# Reshaping a minibinder against SutR

The surface covered by this binder was a largely hydrophobic patch, formed by several helices and their adjoining loops, with polar and charged side chains alongside. It belonged to SutR, a helix-turn-helix transcriptional regulator from Comamonadaceae.

Here is the target sequence: MNAFVEDFGVAVRQLREAHGWSQEQLAERSDLNRSYVGEVERGRVIPSIVTAHKLATALEINIVHLLSRCEQLGQSRLARRINLAAIAC

And here is the starting binder, 83 residues long: SLEGLTPEERVRAFEKELAYFERKLAGSEEYRPYLAFARSLLEFGKEAVARGDREEMKAFAKASVVVRQMLQRAVARVEAAAQ

A model of the two together, with the target as the first chain:
């Protein structure tokens, strides 16, 4: 299980959906393959900085905002897991 | 302060920090992708300096701040778990 890769994919998907775009539209805007965009969103590939930059530019945000969104998702996921572990005790 | 560093100095500083993070997180499957992403950022930074591309060097500087914070948190979690 790979939290960074999953969180990055969720961040990209959420931002794309906020624009109302299909994966194909995001792929065209980012100059990436549509299949690859799908793999990124599903958390099946480790993104490179070049990929992250292309996606951020296409989504009309800077790379700092995209990475910060990813970190926020990770922090929220960790907080929920800690609460579940405390309850299961 | 990183504000006073040249782009080449920023890349060199990040390389040293990444080596530290790689040692602290060695063998961690959970953090391997964070290290892989950081390594791609280092290579991008080296290429940006080689090209003399000011916009790319600014992009490197911005991204390196966030990636450093992510890795610092990862090390903190690993060290806390070892207690």
């Amino acid at each position: 299980m790979n939290a960074f890769v999953e969180d990055f994919g969720v961040a990209v998907r959420q931002l794309r959906e906020a624009h109302g775009w299909s994966q194909e539209q995001l792929a065209e805007r980012s100059d990436l393959n549509r299949s690859y965009v799908g793999e990124v969103e599903r958390g099946r590939v480790i993104p490179s900085i070049v990929t992250a930059h292309k996606l951020a530019t296409a989504l009309e945000i800077n790379i700092v905002h995209l990475l910060s969104r990813c970190e926020q998702l990770g922090q929220s996921r960790l907080a929920r897991r800690i609460n579940l572990a405390a309850i299961a005790c | 302060s990183l504000e006073g560093l040249t782009p080449e100095e920023r890349v060199r500083a990040f390389e040293k920090e990444l080596a530290y993070f790689e040692r602290k997180l060695a063998g961690s499957e959970e953090y391997r992708p964070y290290l892989a992403f950081a390594r791609s950022l280092l290579e991008f930074g080296k290429e940006a300096v080689a090209r003399g591309d000011r916009e790319e060097m600014k992009a490197f500087a911005k991204a390196s701040v966030v990636v450093r914070q992510m890795l610092q948190r990862a090390v903190a979690r690993v060290e806390a778990a070892a207690q």

The binder's second helix lay against the target's Phe4 and the stretch from Ile46 to Ile49, while its third met the target's Ile63, Val64, Leu67 and Glu71. Each variant was made from the best design up to that point, which we'll call the parent sequence. All structures and outcomes here were computed, and none was tested at the bench.

## L41A

L41A appeared to improve predicted binding, and it was kept. In the binder's second helix, Leu41 had rested against the target's Ile49, and alanine still reached that residue. Perhaps the shorter side chain let the helix settle more comfortably there.

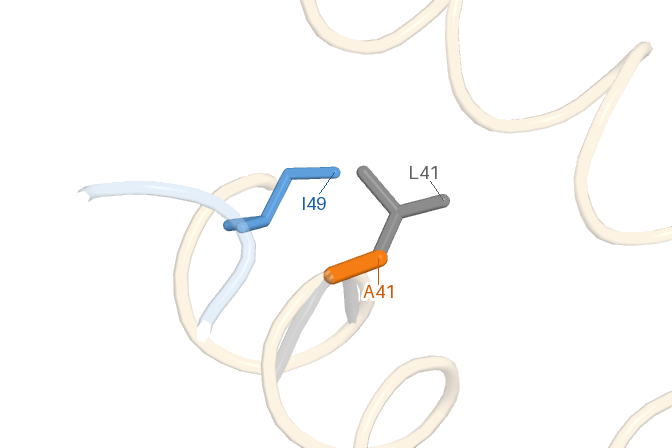
L41A beside the target's Ile49, with the old side chain in gray, the new one in orange and the target in blue. Here and below, any dashes link polar atoms that lie close in one sampled model; only those that persist from model to model count as bonds in the text.

## E29P and R73S

Versus the parent sequence, the variant with E29P and R73S was predicted to be the weaker binder, and it was dropped. The binder's Glu29 had only grazed the target's Asn2, and proline made no lasting contact. In the third helix, Arg73 had formed a salt bridge with the target's Glu71, which serine hardly reached. Either the lost charge pair or a proline in a helix could have been responsible.

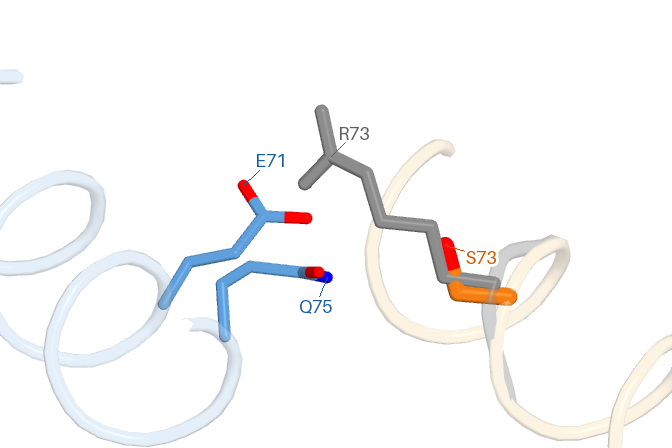
R73S near the target's Glu71 and Gln75.

## K62Q

For K62Q, the computed verdict was a gain, and the mutation joined the parent sequence. Lysine and glutamine both leaned on the target's Val64 from the third helix, so the contacts did not explain the difference. Chemically, the swap removed a positive charge and kept a flexible, polar side chain.

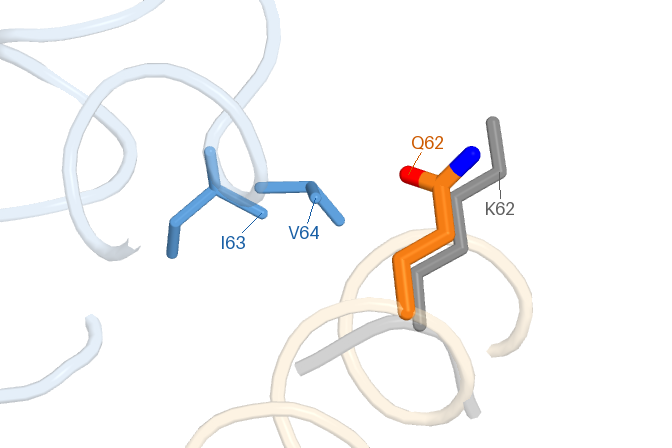
K62Q beside the target's Ile63 and Val64.

## F37L

Once F37L was in the sequence, predicted affinity was lower, so phenylalanine stayed. From the second helix, Phe37 had touched the target's Phe4, Pro47, Ser48, Ile49, Ala52 and Leu67. Leucine lost touch with Phe4, Pro47 and Ala52, suggesting that it could not fill the space of the ring. New contacts elsewhere, including a hydrogen bond from the binder's Tyr34 to the target's Glu71, did not compensate.

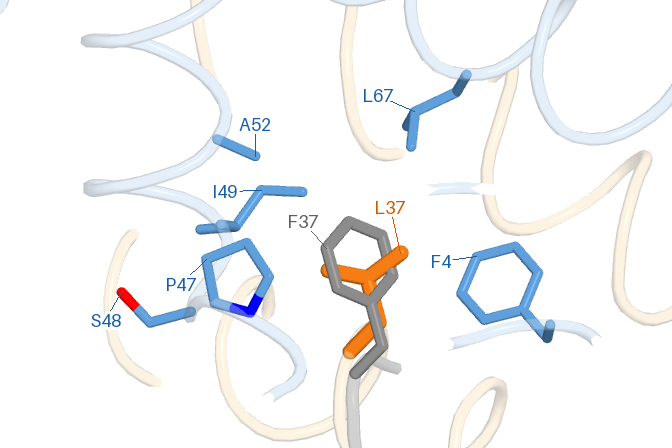
F37L among the target's Phe4, Pro47, Ser48, Ile49, Ala52 and Leu67.

## E30R, Y34F and F37I

Together, E30R, Y34F and F37I appeared to impair predicted binding severely, and they were discarded. In the parent's second helix, Glu30 had made a backbone hydrogen bond to the target's Asn2, Tyr34 had lain against the target's Phe4, and Phe37 had filled its hydrophobic pocket. The variant could not be placed reliably on the target. Losing the ring at 37 was a plausible cause, though the three mutations could not be separated.

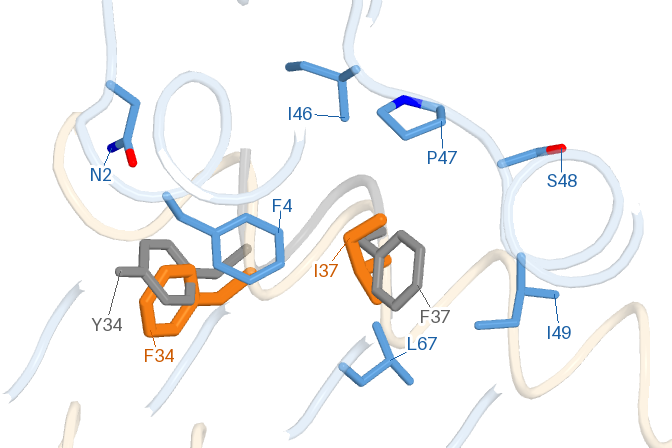
F37I and Y34F, with target residues including Phe4, Ile49 and Leu67.

## Q62I

Against the parent sequence, the Q62I variant was modelled as a far weaker binder, so glutamine remained. Isoleucine only brushed the target's Val64, where glutamine had rested, and the binder's neighbouring Ala63 lost the target's Ile63. A more hydrophobic residue might seem a natural partner for valine, but a side chain branched so near the backbone may have had the wrong shape.

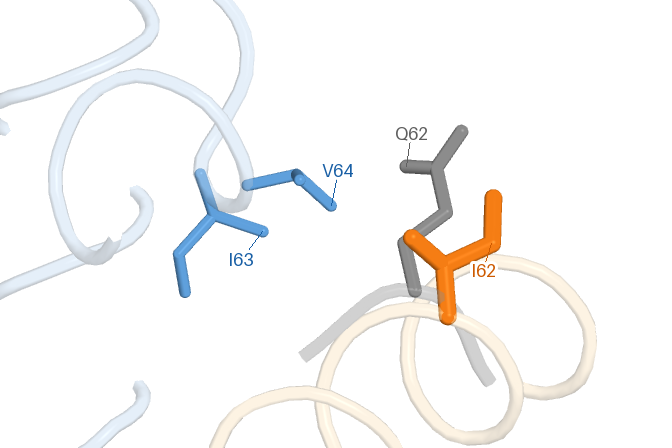
Q62I next to the target's Ile63 and Val64.

## A63T

A63T came out as a predicted loss and was set aside. In the third helix, Ala63 had sat against the target's Ile63. Threonine met the target's Ile49 instead, and the binder's Gln62 came away from the target's Val64. The added bulk probably shifted the way this helix lay on the surface.

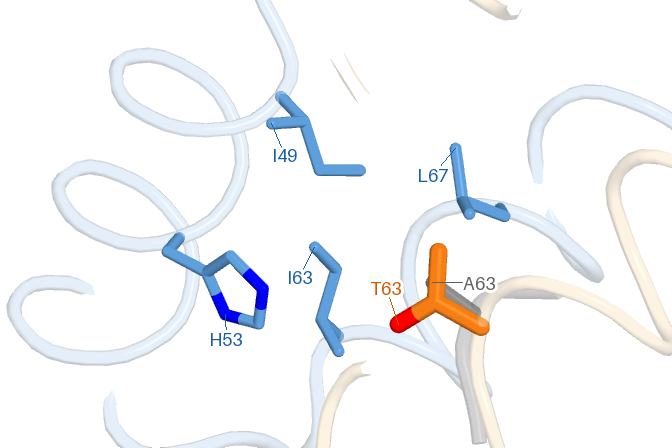
A63T among the target's Ile49, His53, Ile63 and Leu67.

## P33Y

With P33Y in place, expected affinity was far lower, and the parent sequence stood. In the second helix, Pro33 had nestled against the target's Asn2, Val5 and Ile46. With tyrosine, no dependable binding arrangement emerged. A site that suited proline's compact ring may have had no room for a large aromatic one.

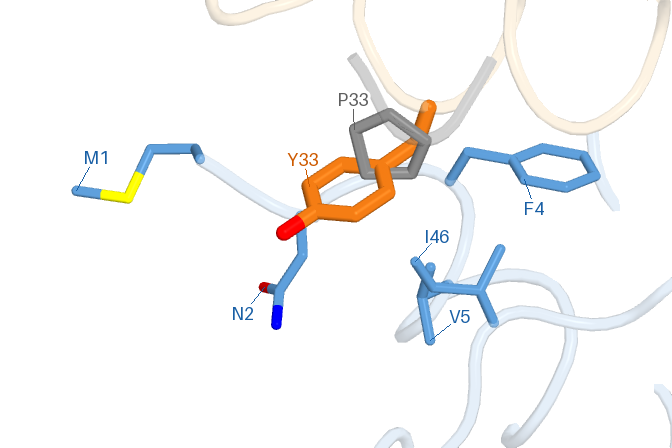
P33Y, with target residues including Asn2, Val5 and Ile46.

## A63L

A63L appeared to weaken predicted binding greatly and was not kept. The binder's alanine had fitted against the target's Ile63, whereas the leucine variant's position on the target was uncertain. Taken with the threonine result, this suggested a space with room for little more than a methyl group.

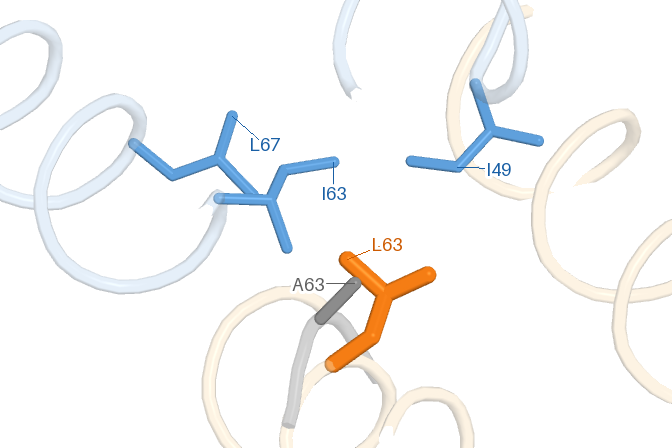
A63L near the target's Ile49, Ile63 and Leu67.

## F37G and R73Q

Compared with the parent sequence, the variant with F37G and R73Q was predicted to bind far more weakly, and it was rejected. Glycine removed the binder's ring from between the target's Phe4, Ile49 and Leu67, and glutamine removed the charge that had paired with the target's Glu71. Glycine also tends to destabilize helices. No trustworthy complex emerged, and either mutation could have contributed.

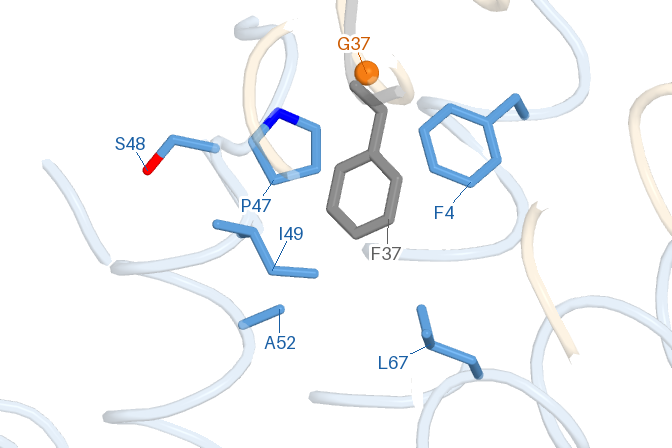
F37G laid onto the earlier design's pose, with target residues including Phe4, Ile49 and Leu67.

## E29P, A41L and R73K

The computed verdict on E29P, A41L and R73K was a large loss, and none was carried forward. Pro29 gave up a faint contact with the target's Asn2, Leu41 still touched the target's Ile49, and Lys73 preserved the salt bridge to the target's Glu71. The binder's Met70, however, no longer reached that glutamate. Undoing the favorable alanine at 41 likely cost something, and the proline may have strained the second helix, but their shares were unknown.

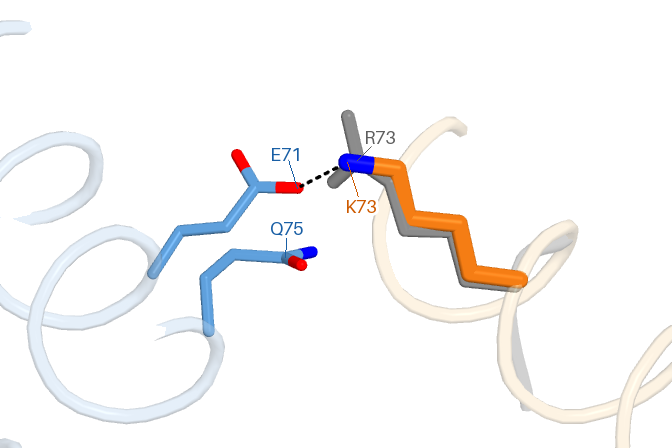
R73K beside the target's Glu71 and Gln75.

## Y34L and Q69R

Once Y34L and Q69R were in, predicted affinity was higher, and this variant became the parent sequence. Leu34 kept the contact that tyrosine had made with the target's Phe4. In the third helix, Gln69 had lacked a stable partner, while arginine lay along the target's Glu71 and formed a salt bridge with it. The binder's Arg73 also picked up the target's Gln75. The added charge pair was an appealing explanation, but neither mutation was tried alone.

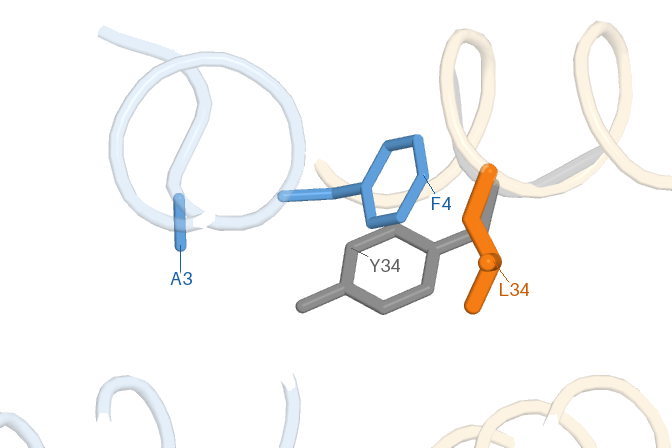
Y34L beside the target's Ala3 and Phe4.

## E56K, V67I and Q72R

E56K, V67I and Q72R appeared to strengthen predicted binding, and all three third-helix mutations were retained. Glu56 had made no lasting contact, whereas lysine rested on the target's His53, which the binder's Phe44 now reached too. Val67 had skimmed the target's Leu67, and isoleucine skimmed both that residue and the target's Ile49. Position 72 had no regular partner before or after. Better coverage of the histidine may have helped, though the gain belonged to the group.

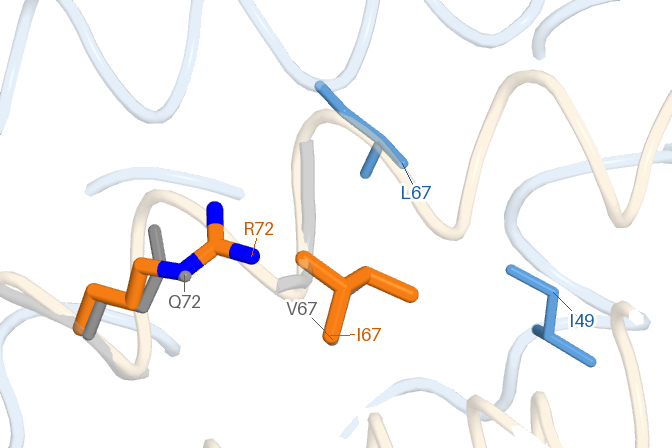
V67I and Q72R, shown with the target's Ile49 and Leu67.

## A63L on the updated parent

Versus this newer parent sequence, the A63L variant was predicted to be much the weaker binder, and alanine stayed. Leucine touched the target's Ile49 and Val64 as well as alanine's partner, Ile63. Meanwhile, the binder's Phe44 lost the target's His53, and Gln62 lost a hydrogen bond it had by then formed with the target's Asn62. The larger residue seemed to act as a wedge, gaining contacts at its neighbours' expense.

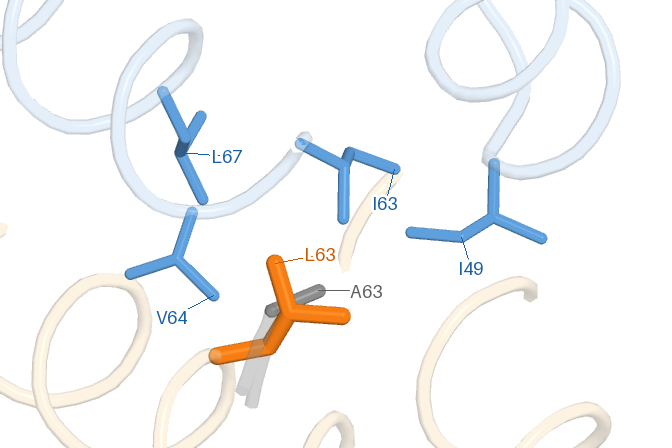
A63L among the target's Ile49, Ile63, Val64 and Leu67.

## E30R, F37M and M70V

E30R, F37M and M70V brought a heavy predicted loss and were discarded. Arg30 traded the backbone hydrogen bond with the target's Asn2 for contact with its Phe4 and a salt bridge to its Asp7, but came near the like charge of the target's Arg77. Met37 reached only the target's Ile46 and Ile49, abandoning most of the ring's partners. Val70 lost methionine's hold on the target's Phe4 and Glu71. Contacts shifted elsewhere too, suggesting that new salt bridges could not replace the hydrophobic fit.

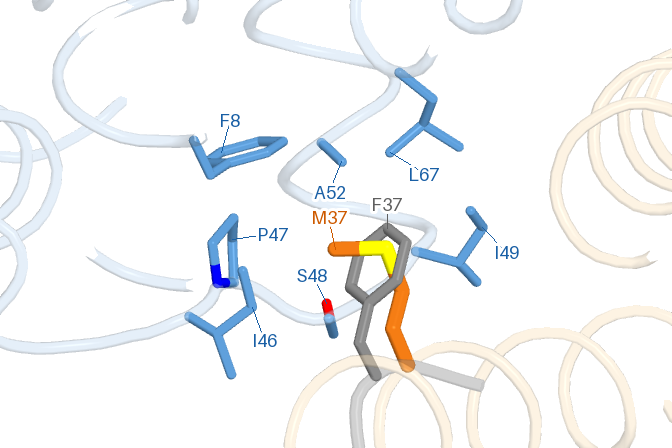
F37M, with target residues including Ile46, Ile49, Ala52 and Leu67.

## A41K

With A41K in the sequence, modelled affinity was far lower, and the mutation was dropped. Lysine still met the target's Ile49, but the binder's Ala63 and Val66 lost the target's Ile63 and Val64, respectively, while the third helix gained contacts with the target's Leu67 and Glu71. A long, charged side chain at this hydrophobic spot probably disturbed the seating of the binder.

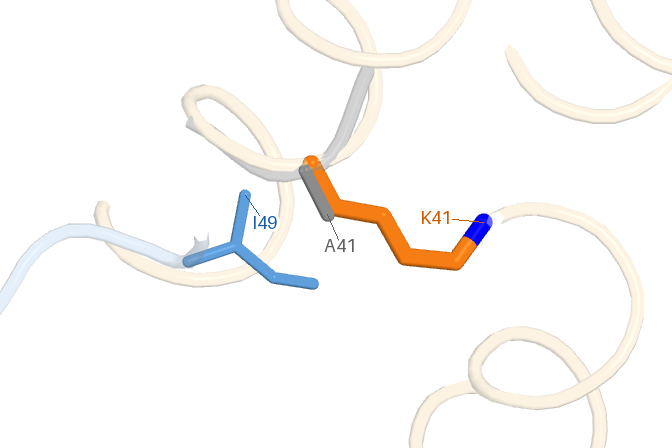
A41K beside the target's Ile49.

## L41A, K62Q, Y34L, Q69R, E56K, V67I and Q72R together

The best design carried these seven mutations. It was predicted to bind far better than the starting design, and its interface was modelled with confidence.

Here is its sequence: SLEGLTPEERVRAFEKELAYFERKLAGSEEYRPLLAFARSALEFGKEAVARGDREKMKAFAQASVVIRRMLRRAVARVEAAAQ

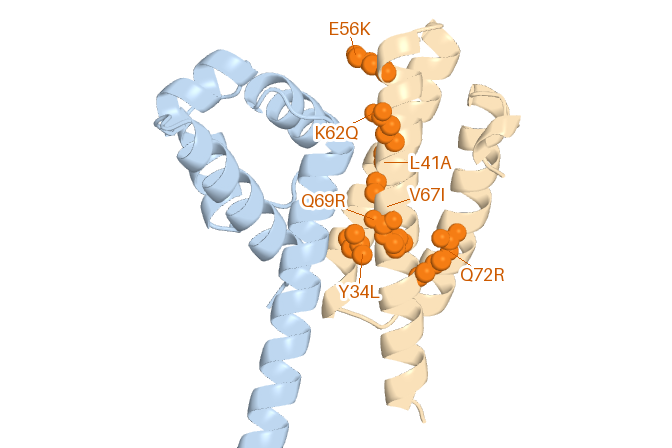
The whole final complex, with the target in pale blue, the binder in pale orange and the side chains that differ from the start as orange spheres.

So what did this target want from a binder? The predictions favored phenylalanine at binder position 37, spanning the pocket around the target's Phe4, Ile49 and Leu67. They also favored compact residues at three nearby contacts: proline at 33 and alanine at 41 and 63. Glutamine suited position 62 better than lysine or isoleucine. The binder's Leu34, Phe44, Val66 and Met70 completed the hydrophobic face, and its Ser40 hydrogen-bonded to the target's backbone, though none of these was tested alone.

Around that face, the favored design set arginines at 69 and 73 against the target's Glu71, and lysine at 56 against the target's His53, on evidence from combined mutations. The predictions argued against adding bulk at 33, 41 or 63, against giving up the ring at 37 and, less certainly, against proline at 29 or losing arginine at 73.